Tuning a nanobody against a cystatin domain from Oppiella nova

The surface covered by this nanobody comprised the end of a helix, the loop that followed it and the edge of a neighboring β-sheet. It belonged to a cystatin domain-containing protein from Oppiella nova, and the sequence used may represent only one domain of that protein.

Target sequence: MNTYIVLSLLFVGLNAFPMTTPDSDSVGDVKDVDPNQPEVKEAISFAFNVIHSSIDSTHAIAMGKVLKAQSQVVSGEKFYITLEVNETDCAKHVTDLKPCKVIRSEVCTSVVLSRHWDPTDKNQILSFSCNGI

Starting nanobody: EVQLVESGGGLVQAGGSLRLSCAASGSGISIIASRWYRQAPGKQRELVASIGFRGRLTYVDSVKGRFTISRDNAENTLYLQMNSLKPEDTAVYYCWDLIRSENIRKYWGQGTQVTVSS

The predicted pose of the binder on its target:
Amino acid sequence: MNTYIVLSLLFVGLNAFPMTTPDSDSVGDVKDVDPNQPEVKEAISFAFNVIHSSIDSTHAIAMGKVLKAQSQVVSGEKFYITLEVNETDCAKHVTDLKPCKVIRSEVCTSVVLSRHWDPTDKNQILSFSCNGI
Amino acid sequence: EVQLVESGGGLVQAGGSLRLSCAASGSGISIIASRWYRQAPGKQRELVASIGFRGRLTYVDSVKGRFTISRDNAENTLYLQMNSLKPEDTAVYYCWDLIRSENIRKYWGQGTQVTVSS
Repeated sequence: MNTYIVLSLLFVGLNAFPMTTPDSDSVGDVKDVDPNQPEVKEAISFAFNVIHSSIDSTHAIAMGKVLKAQSQVVSGEKFYITLEVNETDCAKHVTDLKPCKVIRSEVCTSVVLSRHWDPTDKNQILSFSCNGI
Repeated sequence: EVQLVESGGGLVQAGGSLRLSCAASGSGISIIASRWYRQAPGKQRELVASIGFRGRLTYVDSVKGRFTISRDNAENTLYLQMNSLKPEDTAVYYCWDLIRSENIRKYWGQGTQVTVSS
């Protein structure tokens, strides 16, 4: 249900088309959640780390605003995260990013699957994209 | 199930060249981002070169102009062409890939030794 769930959320007007894939797990409604709630904040940090690791910049990358956070009960919990990812004018190794100026900003989305009962593989990235890519 | 296997390391004289390869195994995978790291004896692992998810290439200053990172997406194979090798390039080289399958995960290769003799 990973790709279909993500696509259905991106195309709000398409909720009615039939799903042909069998689904043995119960799926709850998608709801807005507070990005500062501990489990949500953990998922956001996890998503940012993976997105950050995929970026090929010689500049330091900072997390910007979390624009949206949603959750869905599945076999575990899915988090649908929208955040700003900022390239700064500081060198990559700089640890204090507060004086750094943002030179490029992009909006990234990610779906994180969290299974709290599995401490060895608690969080997984199901997808991410930035600025529609 | 997904594995990265480095090859192409070895002993080479200063000024010589080597080409490292890193093959990603598995069907139905796609490589999102790639990196080469190296670790010299007694030092921390350092980034050498990268390909980001948009295809932008980056290099550490000490290898610019001498090393070239590339990837063959049809073969899921990452390369590092190393020219004008110096004794300071002696290290174990590791490939790193961010790979999409059912999910997106980071994978490390086992490492391949490069030794540049003076």

Every structure and outcome described here came from a prediction model's view of the interface, and none from the laboratory. Each design was made from, and compared with, the best sequence found up to that point, called the parent. Residues are numbered sequentially along each chain, without an antibody numbering scheme. Target residues are always identified as such, and all others belong to the binder, whose three hypervariable loops are CDR1, CDR2 and CDR3.

1. Per the model, Ala33Thr in CDR1 together with Arg56Lys in CDR2 probably impaired recognition of the target severely. In the parent, Ala33 rested against target Ser54, while Arg56 lay along target Asp56 and hydrogen-bonded to it through the backbone. The variant could not be placed reliably on the target. A branched threonine may have crowded the helix, or lysine may have fitted less well than arginine, but the two effects could not be separated. Neither substitution was kept.

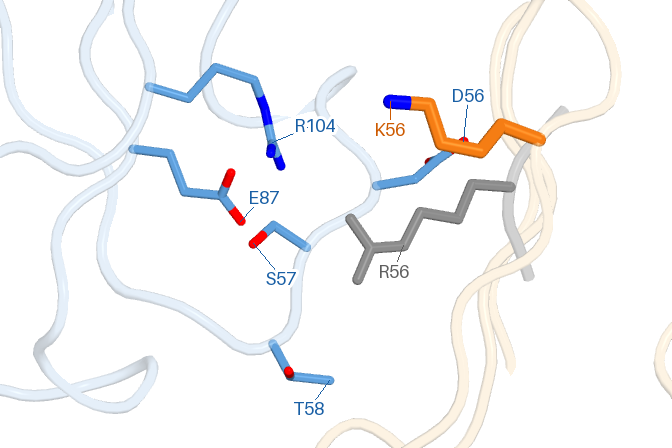
Arg56Lys near target Asp56, Ser57 and Arg104, with the old side chain in gray, the new one in orange and target residues in blue. Here and below, any dashes link polar atoms that lie close in one sampled model; the text counts only contacts that most of the models share.

2. The predicted interaction between the target and the Arg35Asn variant suffered greatly. Arg35, in CDR1, had reached the helix, touching target Ser53 and hydrogen-bonding to its backbone. With asparagine, no dependable binding arrangement emerged. The shorter side chain presumably could not span the gap, a loss that would have outweighed any relief from removing a positive charge near target Lys92. Arg35 was retained.

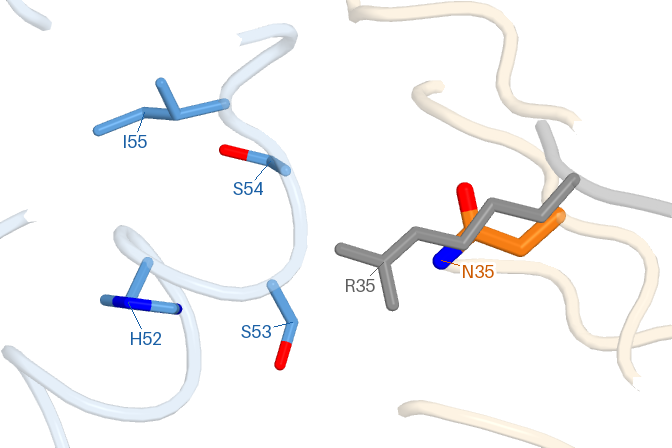
Arg35Asn beside target His52, Ser53 and Ser54.

3. With Arg56Leu and Leu57Val installed in CDR2, the nanobody was predicted to be a superior binder. Leu56 still lay against target Asp56, although the backbone hydrogen bond made by arginine was gone. The substitution also removed a positive charge that had sat close to target Arg104, which may have eased repulsion. Position 57 only grazed target Asp56 as either leucine or valine. The gain belonged to the pair, and this design became the parent.

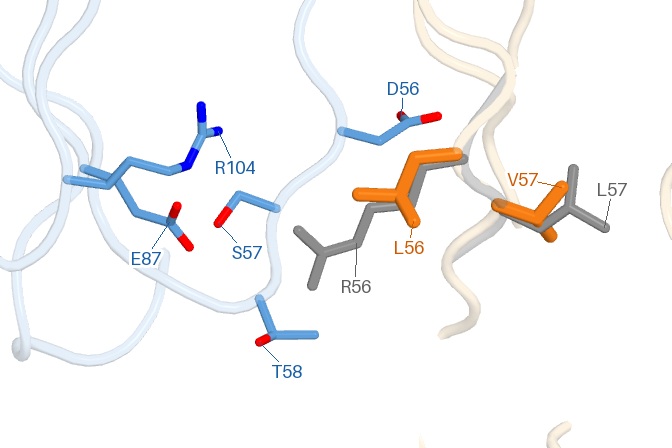
Arg56Leu and Leu57Val near target Asp56, Ser57, Thr58 and Arg104.

4. Once the binder acquired Arg54Glu and Val57Leu, both in CDR2, the complex was expected to be much less stable. Arg54 had formed a salt bridge with target Glu106 and touched target Ile133, despite lying near target Arg104. The model gave no trustworthy structure for the variant complex. Placing one carboxylate opposite another was the likelier cause, since Val57 had been peripheral, but the charge reversal was not tested alone. Both substitutions were discarded.

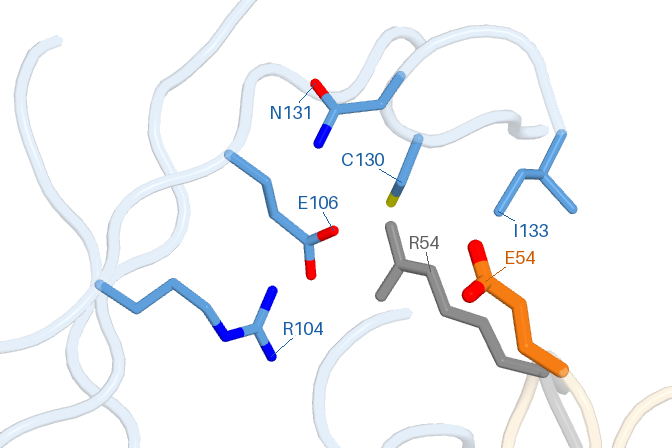
Arg54Glu overlaid on the parent's pose, near target Arg104, Glu106 and Ile133.

5. According to the model, Lys106Ser in CDR3 probably weakened recognition of the target sharply. Lys106 had lain across target Val50 and donated a hydrogen bond to target Asn49, and the serine variant had no well-defined position on the target. Lysine offers a hydrocarbon stem as well as a polar tip, and serine was probably too short to replace either. The parent was unchanged.

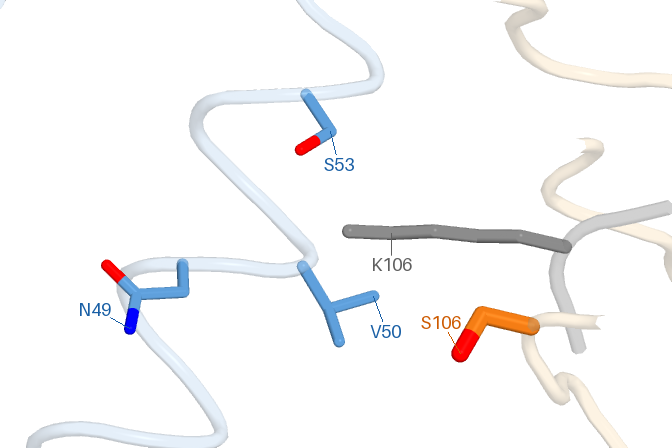
Lys106Ser beside target Asn49, Val50 and Ser53.

6. The modelled interaction between the target and the Arg35Tyr variant deteriorated badly. The model could not settle on a complex once arginine's contact and hydrogen bond with target Ser53 were removed. Tyrosine is large and can donate a hydrogen bond, but it is rigid and uncharged. Taken with Arg35Asn, this suggested that the site called for the reach, flexibility or charge of arginine, which again stayed.

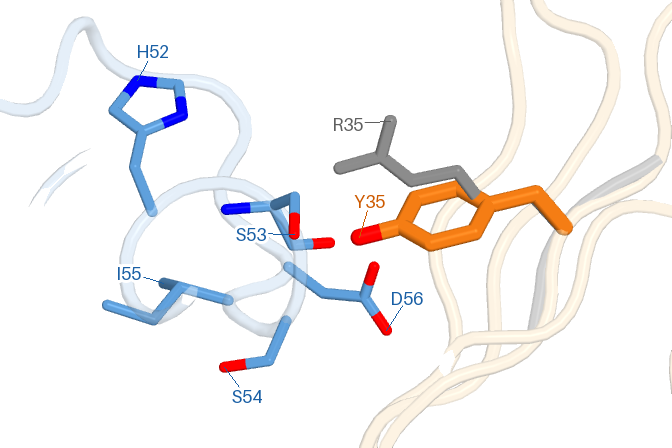
Arg35Tyr overlaid on the parent's pose, near target Ser53, Ser54 and Asp56.

7. With Ser50Lys in CDR2, the nanobody was predicted to be a far inferior binder. Ser50 had made only glancing contact with target Asp56. Although a lysine might in principle have paired with that carboxylate, no convincing complex was obtained. The long side chain may have lacked room, or its charge may have been unwelcome near target Lys92. The substitution was rejected.

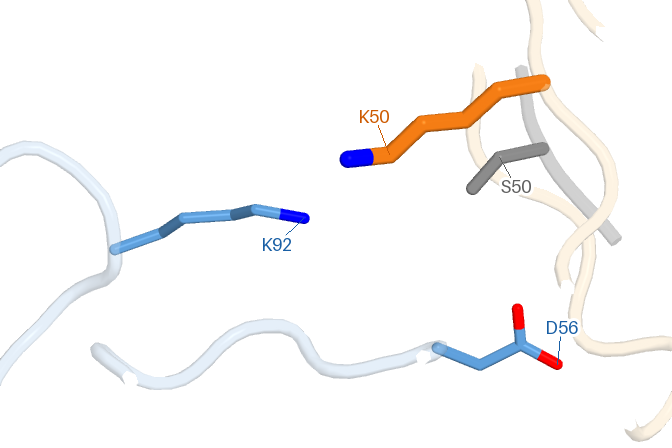
Ser50Lys near target Asp56 and Lys92.

8. When the binder acquired Leu56His, the computed complex became much less stable. Leu56 had nestled against target Asp56, whereas the histidine variant could not be positioned with any certainty. A flat, polar ring may have suited this spot less well than an aliphatic chain, though the contacts alone did not explain so large a loss. Leu56 was kept.

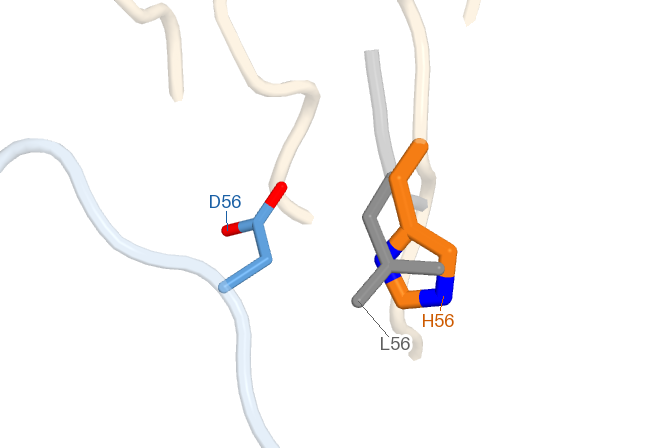
Leu56His overlaid on the parent's pose, beside target Asp56.

9. Per the model, Gly52Arg in CDR2 probably damaged recognition of the target severely. Gly52 had used its backbone to hydrogen-bond with target Asp56, and the arginine variant yielded no reliable complex. Glycine permits a close approach and backbone angles that other residues adopt with difficulty. Arginine plausibly interfered with one or both, whatever its attraction to aspartate, and it was not carried forward.

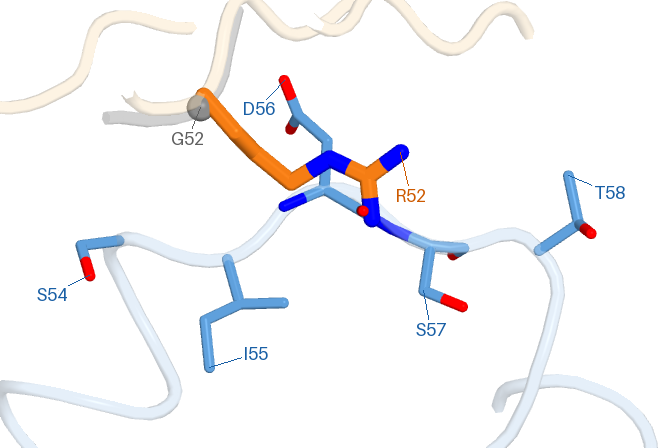
Gly52Arg overlaid on the parent's pose, near target Ser54, Ile55 and Asp56.

10. The predicted interaction between the target and the Asn103Val variant benefited. In CDR3, Asn103 had hydrogen-bonded to target Gln124, and valine replaced that bond with a nonpolar contact against the same residue. An exposed hydrogen bond competes with water and may have been worth little. Valine also favors an extended backbone, which could have helped the adjacent Ile104 pair with the target's strand. This design became the parent.

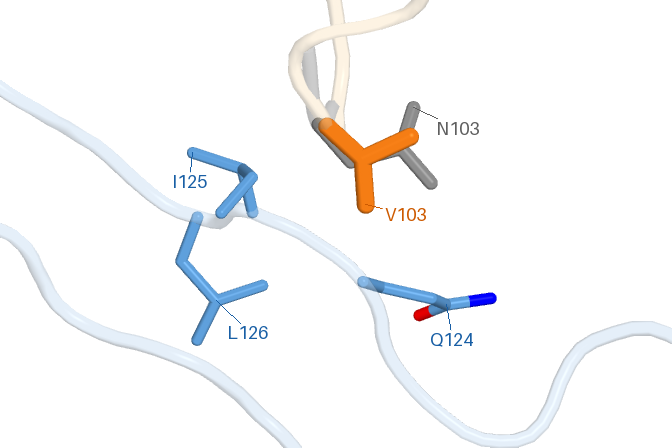
Asn103Val beside target Gln124, Ile125 and Leu126.

11. With Val57Arg installed, the nanobody was expected to be a roughly equivalent binder. Val57 had only brushed target Asp56, and arginine made no persistent contact with the target. The side chain probably pointed toward solvent, where size and charge mattered little. With no advantage predicted, Val57 remained.

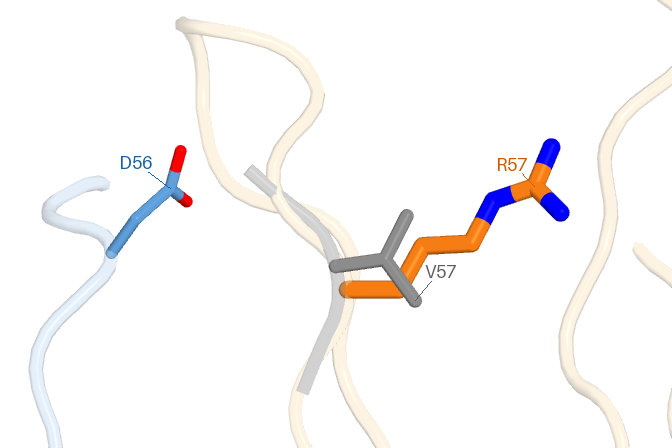
Val57Arg near target Asp56.

12. After the binder acquired Phe53Ala in CDR2, the complex was predicted to be more stable. Phe53 had touched target Ser54, Ile55 and Cys130. Alanine gave up Ile55 and Cys130 of the target but preserved both the contact with target Ser54 and the main-chain hydrogen bond to it. The lost contacts did not account for a gain, but the bulky ring may have hindered the seating of the loop. This design became the parent.

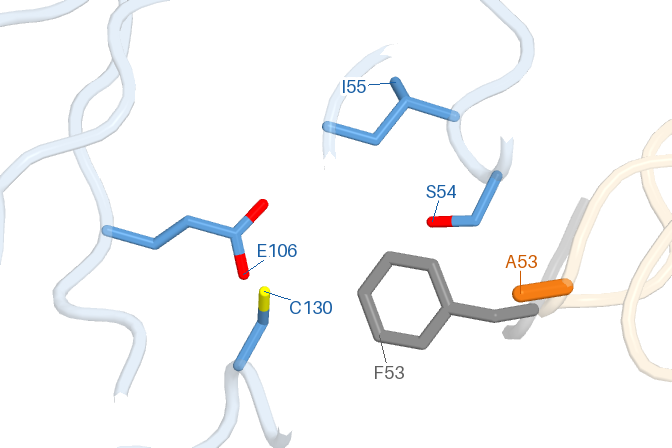
Phe53Ala near target Ser54, Ile55, Glu106 and Cys130.

13. In the model's view, Ile104Tyr in CDR3 probably impaired recognition of the target. Ile104 had paired backbone to backbone with target Ile125 and lain against target Ile125, Ser127 and Phe128. Tyrosine kept these interactions and also reached target Leu126, while Lys106 gained a hydrogen bond to target Ser53. However, Ile32 in CDR1 lost touch with target Phe128. The larger ring may have disturbed the fit around that phenylalanine, and Ile104 was retained.

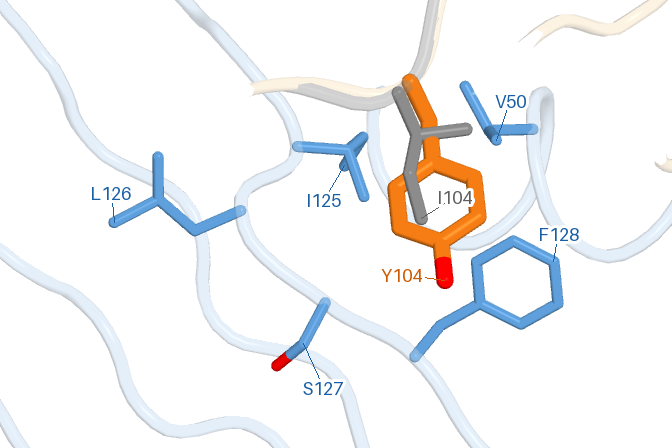
Ile104Tyr beside target Val50, Ile125, Leu126, Ser127 and Phe128.

14. The computed interaction between the target and the Leu98Arg variant suffered. Leu98, in CDR3, had bridged helix and sheet by touching target Val50, Ser54 and Phe128. Arginine still met target Val50 and hydrogen-bonded to target Ser53 and Ser54, but it left target Phe128. Elsewhere, Trp96 parted from target Ser53, Lys106 lost its bond to target Asn49, and Ala53 shifted from target Ser54 toward target Ile55 and Ile133. The new polar bonds apparently did not repay the loss of hydrophobic fit, so Leu98 stayed.

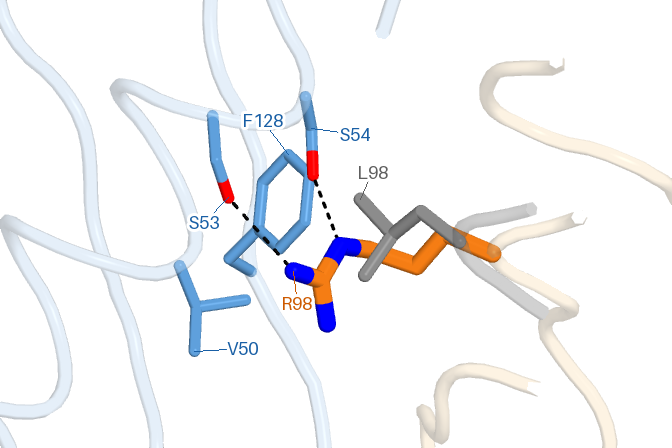
Leu98Arg among target Val50, Ser53, Ser54 and Phe128.

15. With Leu98Asp installed, the nanobody was predicted to be a much poorer binder. Aspartate held no steady contact with the target, and the whole binder adopted a different pose. A short, charged side chain would be costly to bury between target Val50 and Phe128. Since both charges had now fared worse than leucine, the position appeared to need a nonpolar residue, and the parent stood.

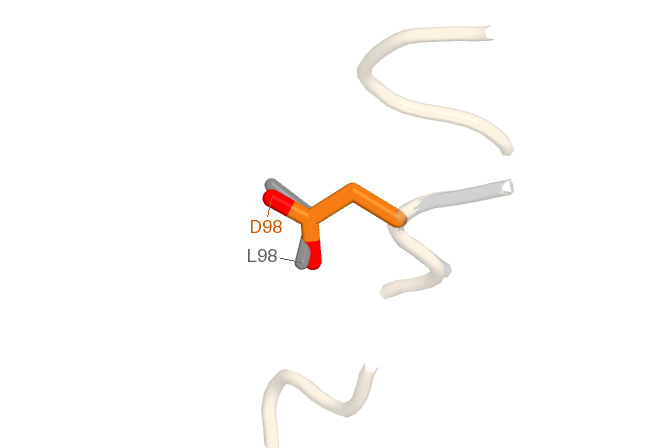
Leu98Asp, with the parent overlaid on the variant's pose.

16. When the binder acquired Ile51His in CDR2, the modelled complex was about as stable as before. Isoleucine and histidine both merely skimmed target Asp56, so this side chain probably contributed little to recognition. That did not establish whether histidine would suit the nanobody's own fold. Ile51 was kept.

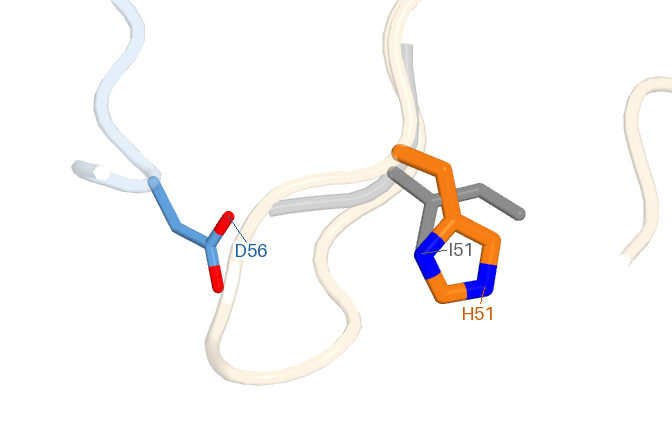
Ile51His near target Asp56.

17. Per the model, Ser50Gly probably left recognition of the target intact. In the current parent, Ser50 hydrogen-bonded to target Asp56. Glycine lost that bond, but Ile51 gained a backbone hydrogen bond to the same aspartate, and Arg35 formed a salt bridge with it while drawing near target Lys92. These changes may have balanced out. Alongside Ser50Lys, the result suggested that small size mattered more here than the hydroxyl. Ser50 remained.

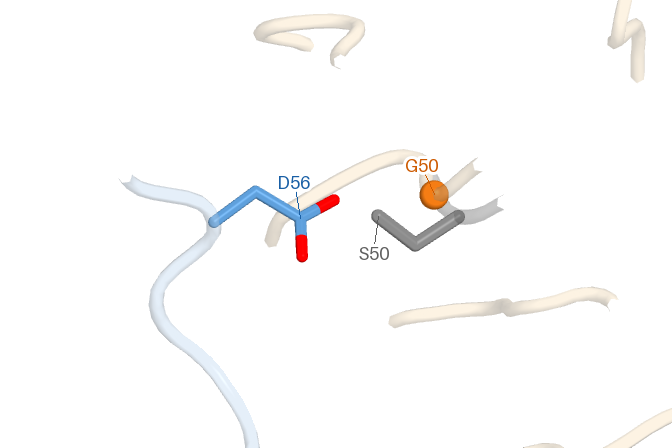
Ser50Gly near target Asp56.

18. The predicted interaction between the target and the Gly52Leu variant suffered heavily. The parent's backbone hydrogen bond from Gly52 to target Asp56 could no longer be traced, because the model found no credible arrangement of the complex. Neutral leucine fared as poorly as charged arginine, pointing to bulk or backbone geometry as the problem. Gly52 was retained.

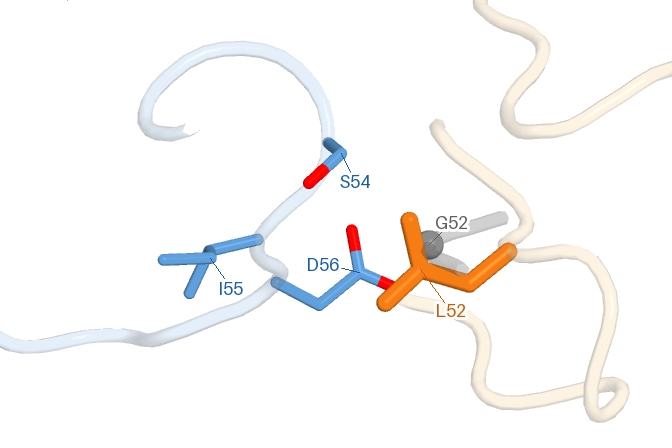
Gly52Leu overlaid on the parent's pose, near target Ser54, Ile55 and Asp56.

The best sequence overall was design 12, which carried Phe53Ala, Arg56Leu, Leu57Val and Asn103Val. It was predicted to bind far better than the starting nanobody, and its interface was modelled with confidence.

Final nanobody: EVQLVESGGGLVQAGGSLRLSCAASGSGISIIASRWYRQAPGKQRELVASIGARGLVTYVDSVKGRFTISRDNAENTLYLQMNSLKPEDTAVYYCWDLIRSEVIRKYWGQGTQVTVSS

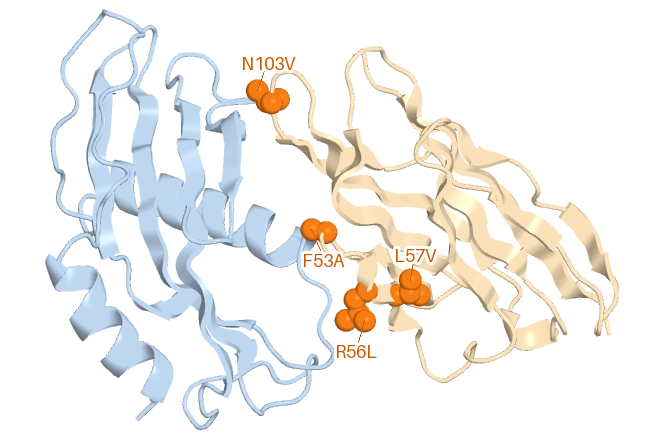
The final complex, with the target in pale blue, the binder in pale orange and the side chains that differ from the start as orange spheres.

The predictions favored a binder that joined the target's helix to its sheet with aliphatic side chains. Leu98 covered target Val50 and Phe128, Ile104 paired with the strand at target Ile125, and Val103 rested against target Gln124. Around them, long basic side chains reached polar partners: Arg35 to the backbone of target Ser53, Lys106 to target Asn49 and, with support only from a paired substitution, Arg54 to target Glu106. Arg105 formed a salt bridge with target Asp121 but was never varied.

Along the end of the helix and the loop at target Asp56, the predictions favored a compact CDR2, with serine or glycine at position 50, glycine at 52 and alanine at 53. Leucine was the preferred residue tried at 56, while positions 51 and 57 appeared comparatively tolerant. The changes to avoid, on this computed evidence, were large side chains at 50 or 52, histidine at 56, charge at 98, tyrosine at 104, and trading the long basic side chain at 35 or 106 for a neutral one.